How does a binder grip a surface that mixes charged, polar and greasy groups? The target, a secreted bacterial protein or one domain of it, offers aspartates, a lysine, amides and hydrophobic side chains within one site. Covering the hydrophobic groups pays, but polar groups stripped of water need new partners.

Target sequence: MKQFFLIVSFIVVAQFASAQKLFSVKYQNQADVKVFVVDYANQADLKVFKVDYSNQAKGNKGLWFFTEYSNQADTSIFFVSYSNQADLKIFFVDYQNQSGWLNNSKKQLLY

The starting binder is a nanobody: EVQLLESGGGLVQPGGSLRLSCAASGRRIDLRAMGWFRQAPGKGREFVATIKRILDRTYYGDSVKGRFTISRDNSKNTAYLQMNSLRAEDTAVYYCAAAERPVLDYDDPESYDYWGQGTQVTVSS

Numbering runs sequentially along each chain rather than by an antibody scheme. All structures and outcomes here come from a structural model and are plausible predictions that no experiment has checked.

The nanobody reaches the target through its three binding loops, CDR1 to CDR3. Every mutation is in the binder, and each variant is compared with the working design, the best so far.

## Variant 1

What do L55K in CDR2 and Y106T in CDR3 do?

Result: The predicted effect is strongly negative. L55 lies against target D87 and L109, while Y106 grazes target N29. The variant has no reliable placement, perhaps because lysine's charge suits the neighbouring leucine poorly.

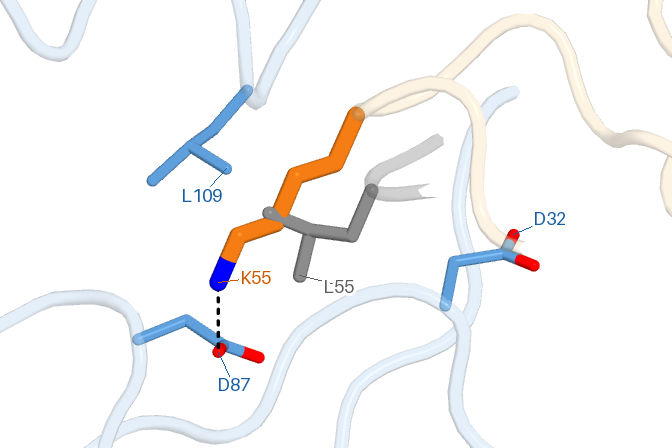
L55K near target D32, D87 and L109, with the old side chain gray, the new one orange and target residues blue. Dashes in these pictures mark polar contacts in a single prediction; the text follows the consensus of the predictions, so the two can differ.

## Variant 2

How about R57P in CDR2 with D105A in CDR3?

Result: A large negative effect is predicted. R57, though close to the target's positive K34, forms a salt bridge with D87 and hydrogen-bonds to the D32 backbone. Proline can do neither, and docking becomes uncertain. D105 only brushes target Q30.

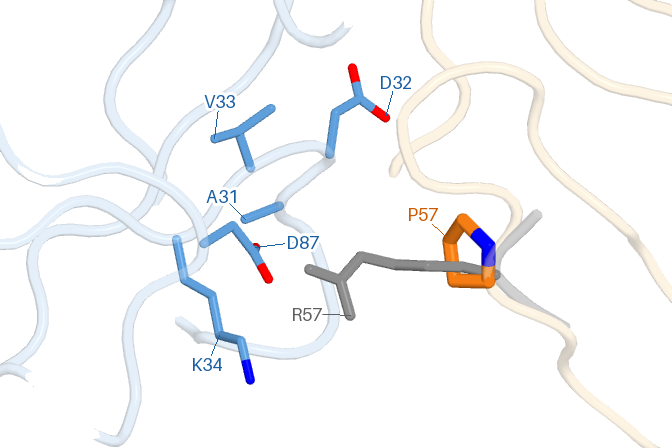
R57P overlaid on the earlier pose, near target D32, K34 and D87.

## Variant 3

What if histidine enters both loops, through R57H and L104H?

Result: The prediction is sharply negative. Histidine is shorter than R57 and mostly neutral. It also brings polarity where L104 nestles against target F23, V25, Q30 and S70. Either could explain why no dependable complex forms.

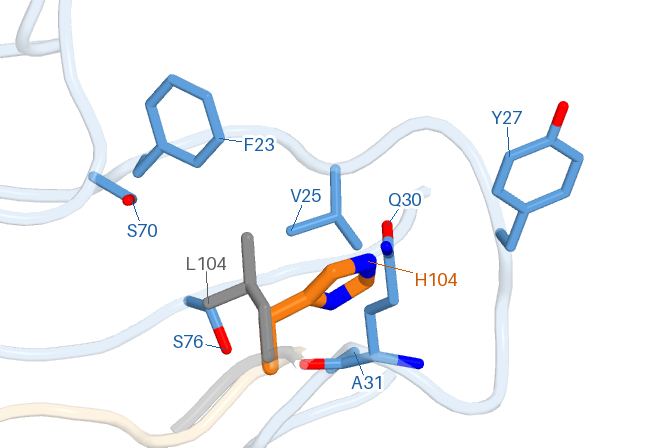
L104H overlaid on the earlier pose, near target F23, V25, Q30 and S70.

## Variant 4

What follows from K52R and I54V, both in CDR2?

Result: The predicted effect is strongly positive, and this becomes the working design. R52 keeps lysine's salt bridge to target D32, adds a hydrogen bond to the N29 backbone and rests against A31. The smaller V54 still touches D32. Binder P102 gains contact with target S76, and Y106 settles against N29. Arginine's broad, hydrogen-bonding tip plausibly helps, but the two mutations are not separated.

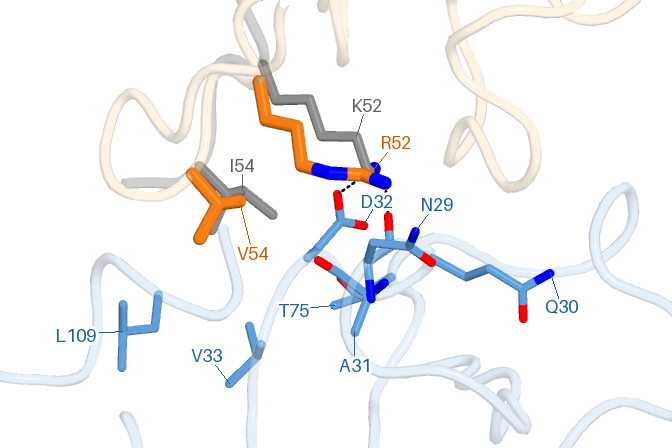
K52R and I54V near target N29, A31 and D32.

## Variant 5

What happens with R52V and Y59R in CDR2?

Result: The predicted effect is heavily negative, leaving the binder's position unresolved. Valine cannot supply R52's salt bridge or hydrogen bond, and Y59R removes a ring lying against target N29.

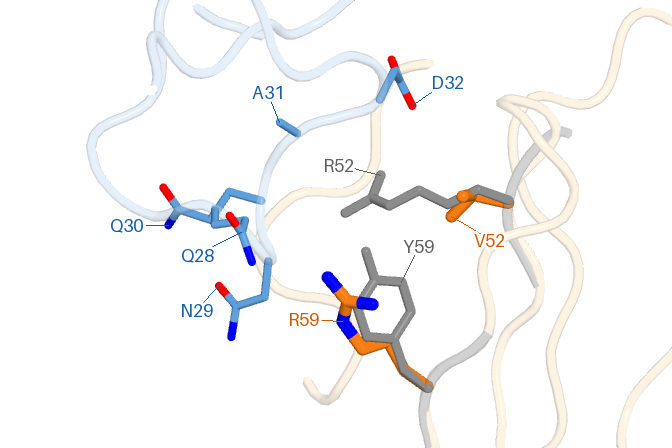
R52V and Y59R overlaid on the earlier pose, near target N29, A31 and D32.

## Variant 6

How do R52H and V54H fare?

Result: Their predicted effect is markedly negative, with no credible docking. Histidine probably lacks the reach and charge of R52, while a ring at 54 may crowd target D32.

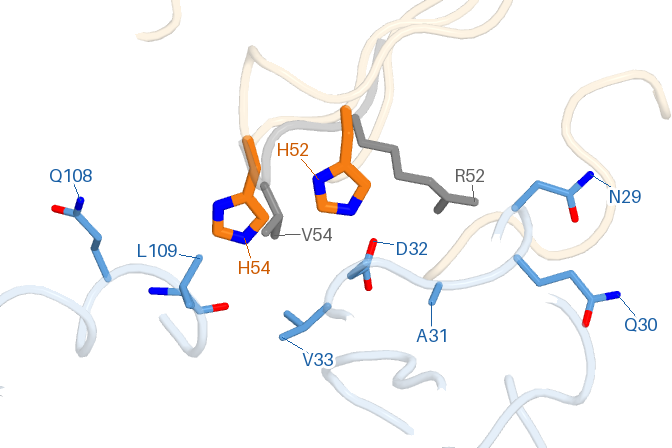
R52H and V54H overlaid on the earlier pose, near target N29, D32 and L109.

## Variant 7

And R52F together with L55I?

Result: Here the prediction is strongly negative. Phenylalanine offers target D32 no charge, and isoleucine moves the branch point of the side chain meeting D87 and L109. With no settled complex, neither can be singled out.

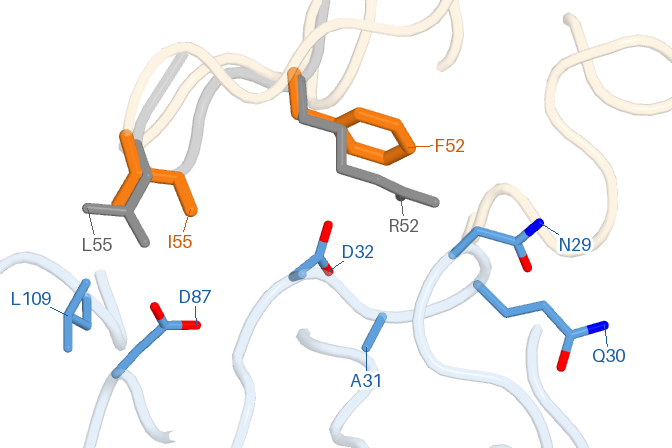
R52F and L55I overlaid on the earlier pose, near target D32, D87 and L109.

## Variant 8

What do L104M and Y106D do to CDR3?

Result: They have a large negative predicted effect, and the pose becomes doubtful. Flexible methionine replaces the branched leucine against target F23, Q30 and S70, while a small acid replaces the ring against N29. Poorer packing is a possible cause.

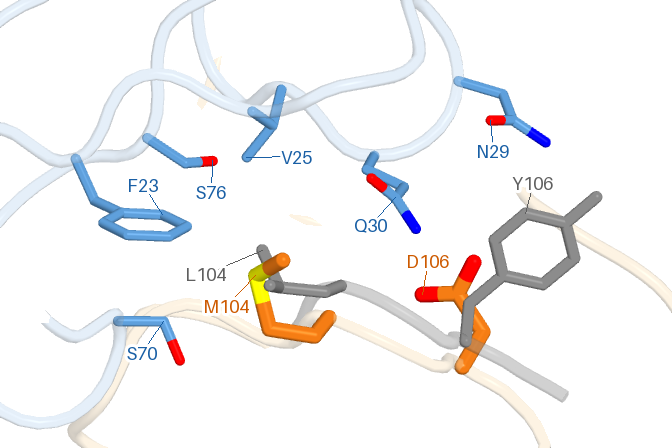
L104M and Y106D near target F23, N29, Q30 and S70.

## Variant 9

How does CDR2 respond to L55N and Y59D?

Result: The predicted effect is severely negative, with no trustworthy pose. Both replacements are small and polar, so they probably offer less cover to target L109 and N29.

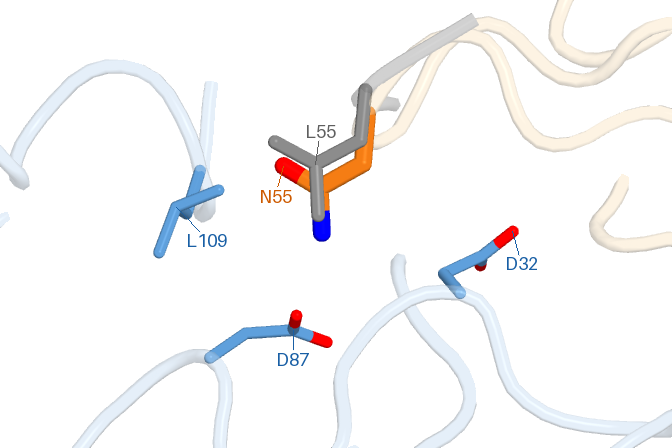
L55N overlaid on the earlier pose, near target D32, D87 and L109.

## Variant 10

What about R57I in CDR2 with P102T in CDR3?

Result: The model predicts a strongly negative effect and cannot place the binder firmly. Isoleucine removes the repulsion with target K34 but also the D87 salt bridge. Threonine may loosen the loop where rigid P102 fits against target A73 through S76.

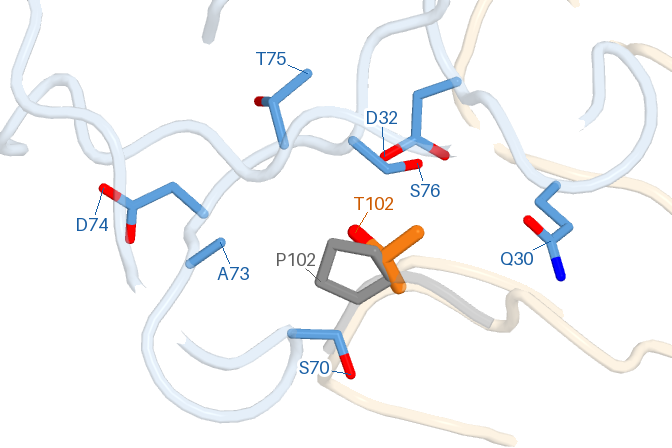
P102T overlaid on the earlier pose, near target A73, D74, T75 and S76.

## Variant 11

Where do R52Y in CDR2 and R101H in CDR3 lead?

Result: To a large negative predicted effect, and an uncertain complex. R101 only skims target N71 and A73, so suspicion falls on position 52, where tyrosine cannot form the D32 salt bridge.

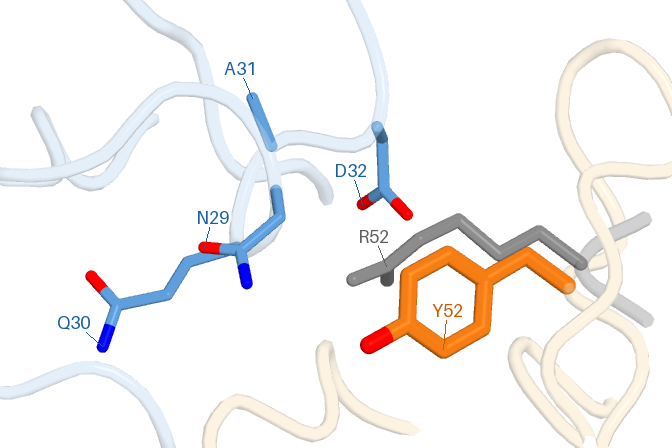
R52Y near target N29, A31 and D32.

## Variant 12

What if two side chains shrink, through R52S and V54A?

Result: The predicted effect is steeply negative, with no clear binding position. Both residues meet target D32, and shortening them probably leaves it without a charge partner or close packing.

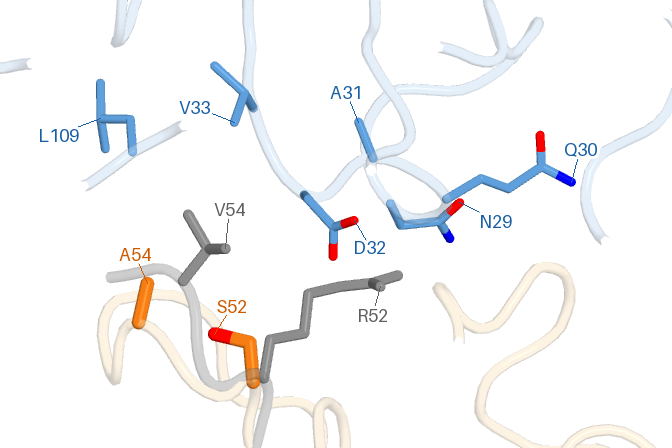
R52S and V54A overlaid on the earlier pose, near target N29, A31 and D32.

## Variant 13

What comes of R57H with Y59N?

Result: The prediction is strongly negative, and docking is unreliable. Histidine is a poor substitute in the salt bridge to target D87, and asparagine offers N29 less surface than tyrosine. Both R57H variants suffer, though neither tests it alone.

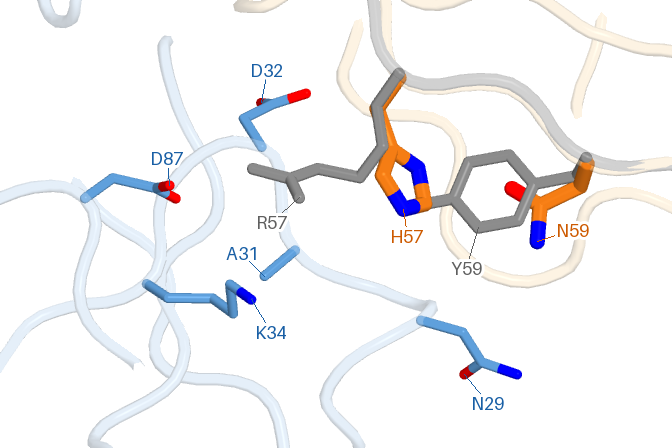
R57H and Y59N overlaid on the earlier pose, near target N29, K34 and D87.

## Variant 14

How does the interface take V54S and L104N?

Result: A large negative effect is predicted, without a convincing pose. Polar groups replace hydrocarbon against target D32 and F23. As with L104H, the patch around F23 may disfavor a polar partner.

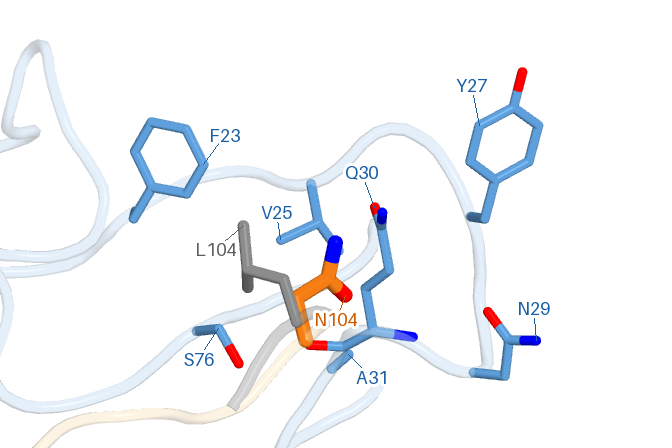
L104N overlaid on the earlier pose, near target F23, V25 and Q30.

## Variant 15

What if R52S accompanies V54I?

Result: The predicted effect is deeply negative, and placement is uncertain. The starting design docks with I54 beside K52, which suggests that the greater problem is losing the positive charge facing target D32.

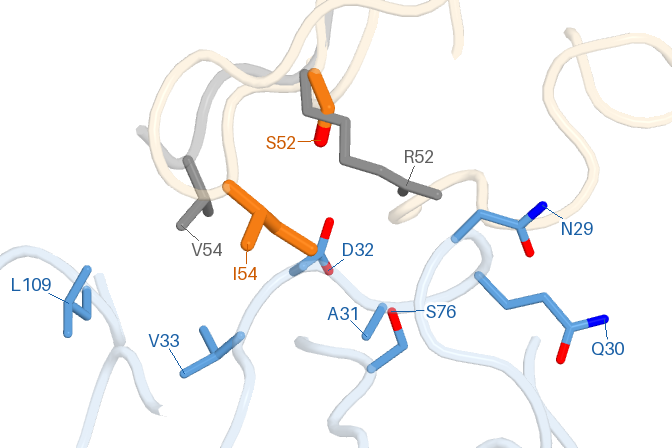
R52S and V54I overlaid on the earlier pose, near target N29, A31 and D32.

## Variant 16

What do Y59F in CDR2 and Y106K in CDR3 change?

Result: Their predicted effect is plainly negative. The binder still docks, but both new side chains only graze target N29, and binder R52 loses its salt bridge to D32. The tyrosines may help hold that arginine in position.

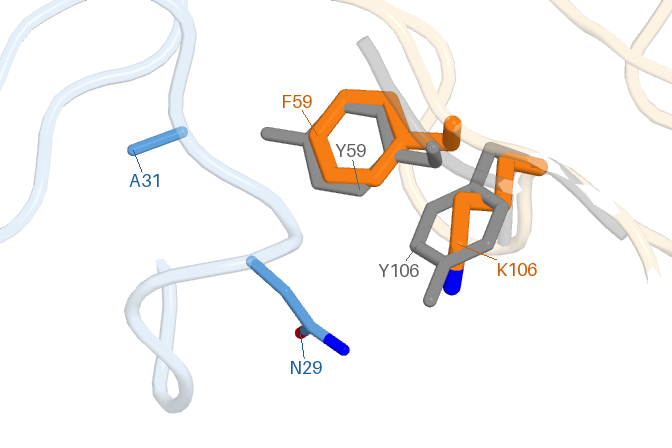
Y59F and Y106K near target N29 and A31.

## Variant 17

What is the effect of R53Y with V54I in CDR2?

Result: It is predicted to be strongly negative, with no dependable pose. R53 hydrogen-bonds to the backbone of the target's last residue, Y111, and tyrosine may not reproduce that geometry. Extra bulk beside target D32 could also contribute.

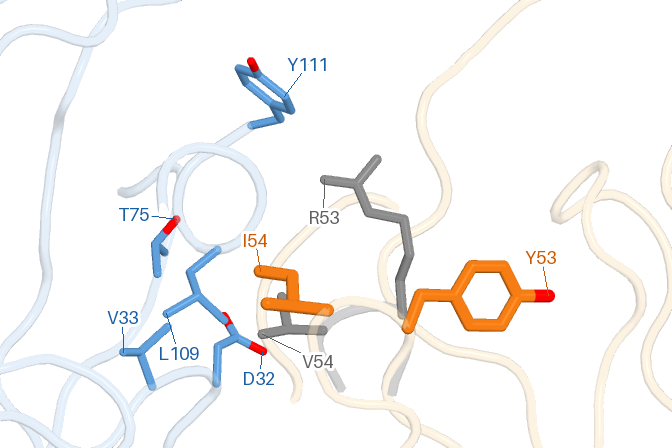
R53Y and V54I overlaid on the earlier pose, near target D32, L109 and Y111.

## Variant 18

How do R101F and L104I in CDR3 fare?

Result: The predicted effect is plainly positive, and this becomes the working design. F101 lies against target N71, which arginine only skimmed. I104 keeps leucine's contacts with F23, Q30 and S70, and binder D105 gains a hydrogen bond to Q30. The loop may sit more snugly, though neither mutation can claim the credit alone.

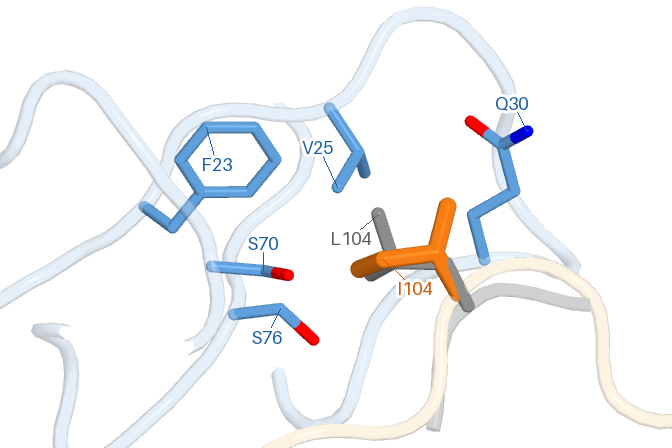
L104I near target F23, V25, Q30 and S70.

## Variant 19

What happens with R53K and Y59Q in CDR2?

Result: The predicted effect is strongly negative, and the pose is unresolved. Lysine keeps the charge but may miss arginine's hydrogen bond to target Y111, while glutamine removes the ring against N29.

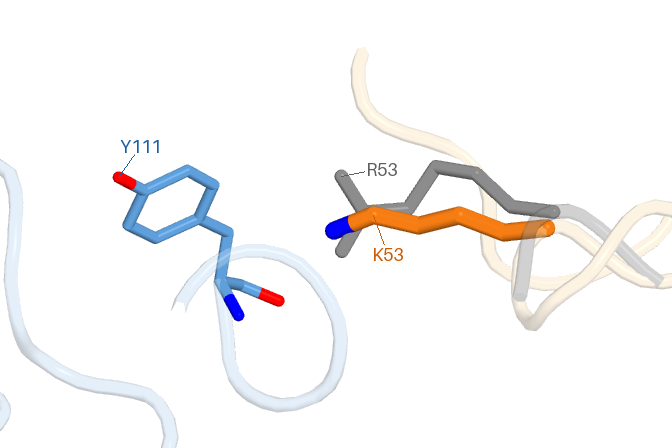
R53K overlaid on the earlier pose, near target Y111.

## What this target wants

The best design is variant 18, carrying K52R, I54V, R101F and L104I: EVQLLESGGGLVQPGGSLRLSCAASGRRIDLRAMGWFRQAPGKGREFVATIRRVLDRTYYGDSVKGRFTISRDNSKNTAYLQMNSLRAEDTAVYYCAAAEFPVIDYDDPESYDYWGQGTQVTVSS

It is predicted to be much better than the start, although its modelled interface is only moderately certain.

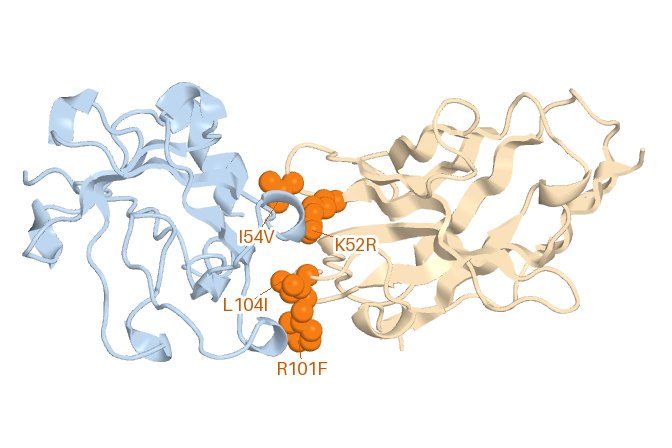
The final complex, with the target pale blue, the binder pale orange and side chains that differ from the start as orange spheres.

The predictions favor arginines that reach the target's acids and backbone. Binder R52 pairs with D32 and bonds to the N29 backbone, R57 pairs with D87, and R53 bonds to the Y111 backbone. R32 in CDR1, never varied, bonds to the backbones of D74 and Y111.

Around these, the predictions favor close packing: a small branched residue at 54 against target D32, leucine at 55 against L109, proline at 102 along A73 to S76, and a branched hydrophobe at 104 against F23. Tyrosines at 59 and 106 flank target N29, phenylalanine at 101 covers N71, and aspartate at 105 bonds to Q30.

They disfavor losing the positive charge at 52 or 57, placing polar residues at 54, 55 or 104, and replacing R53 or the tyrosines. Because every variant pairs two mutations, these preferences are inferences about each position.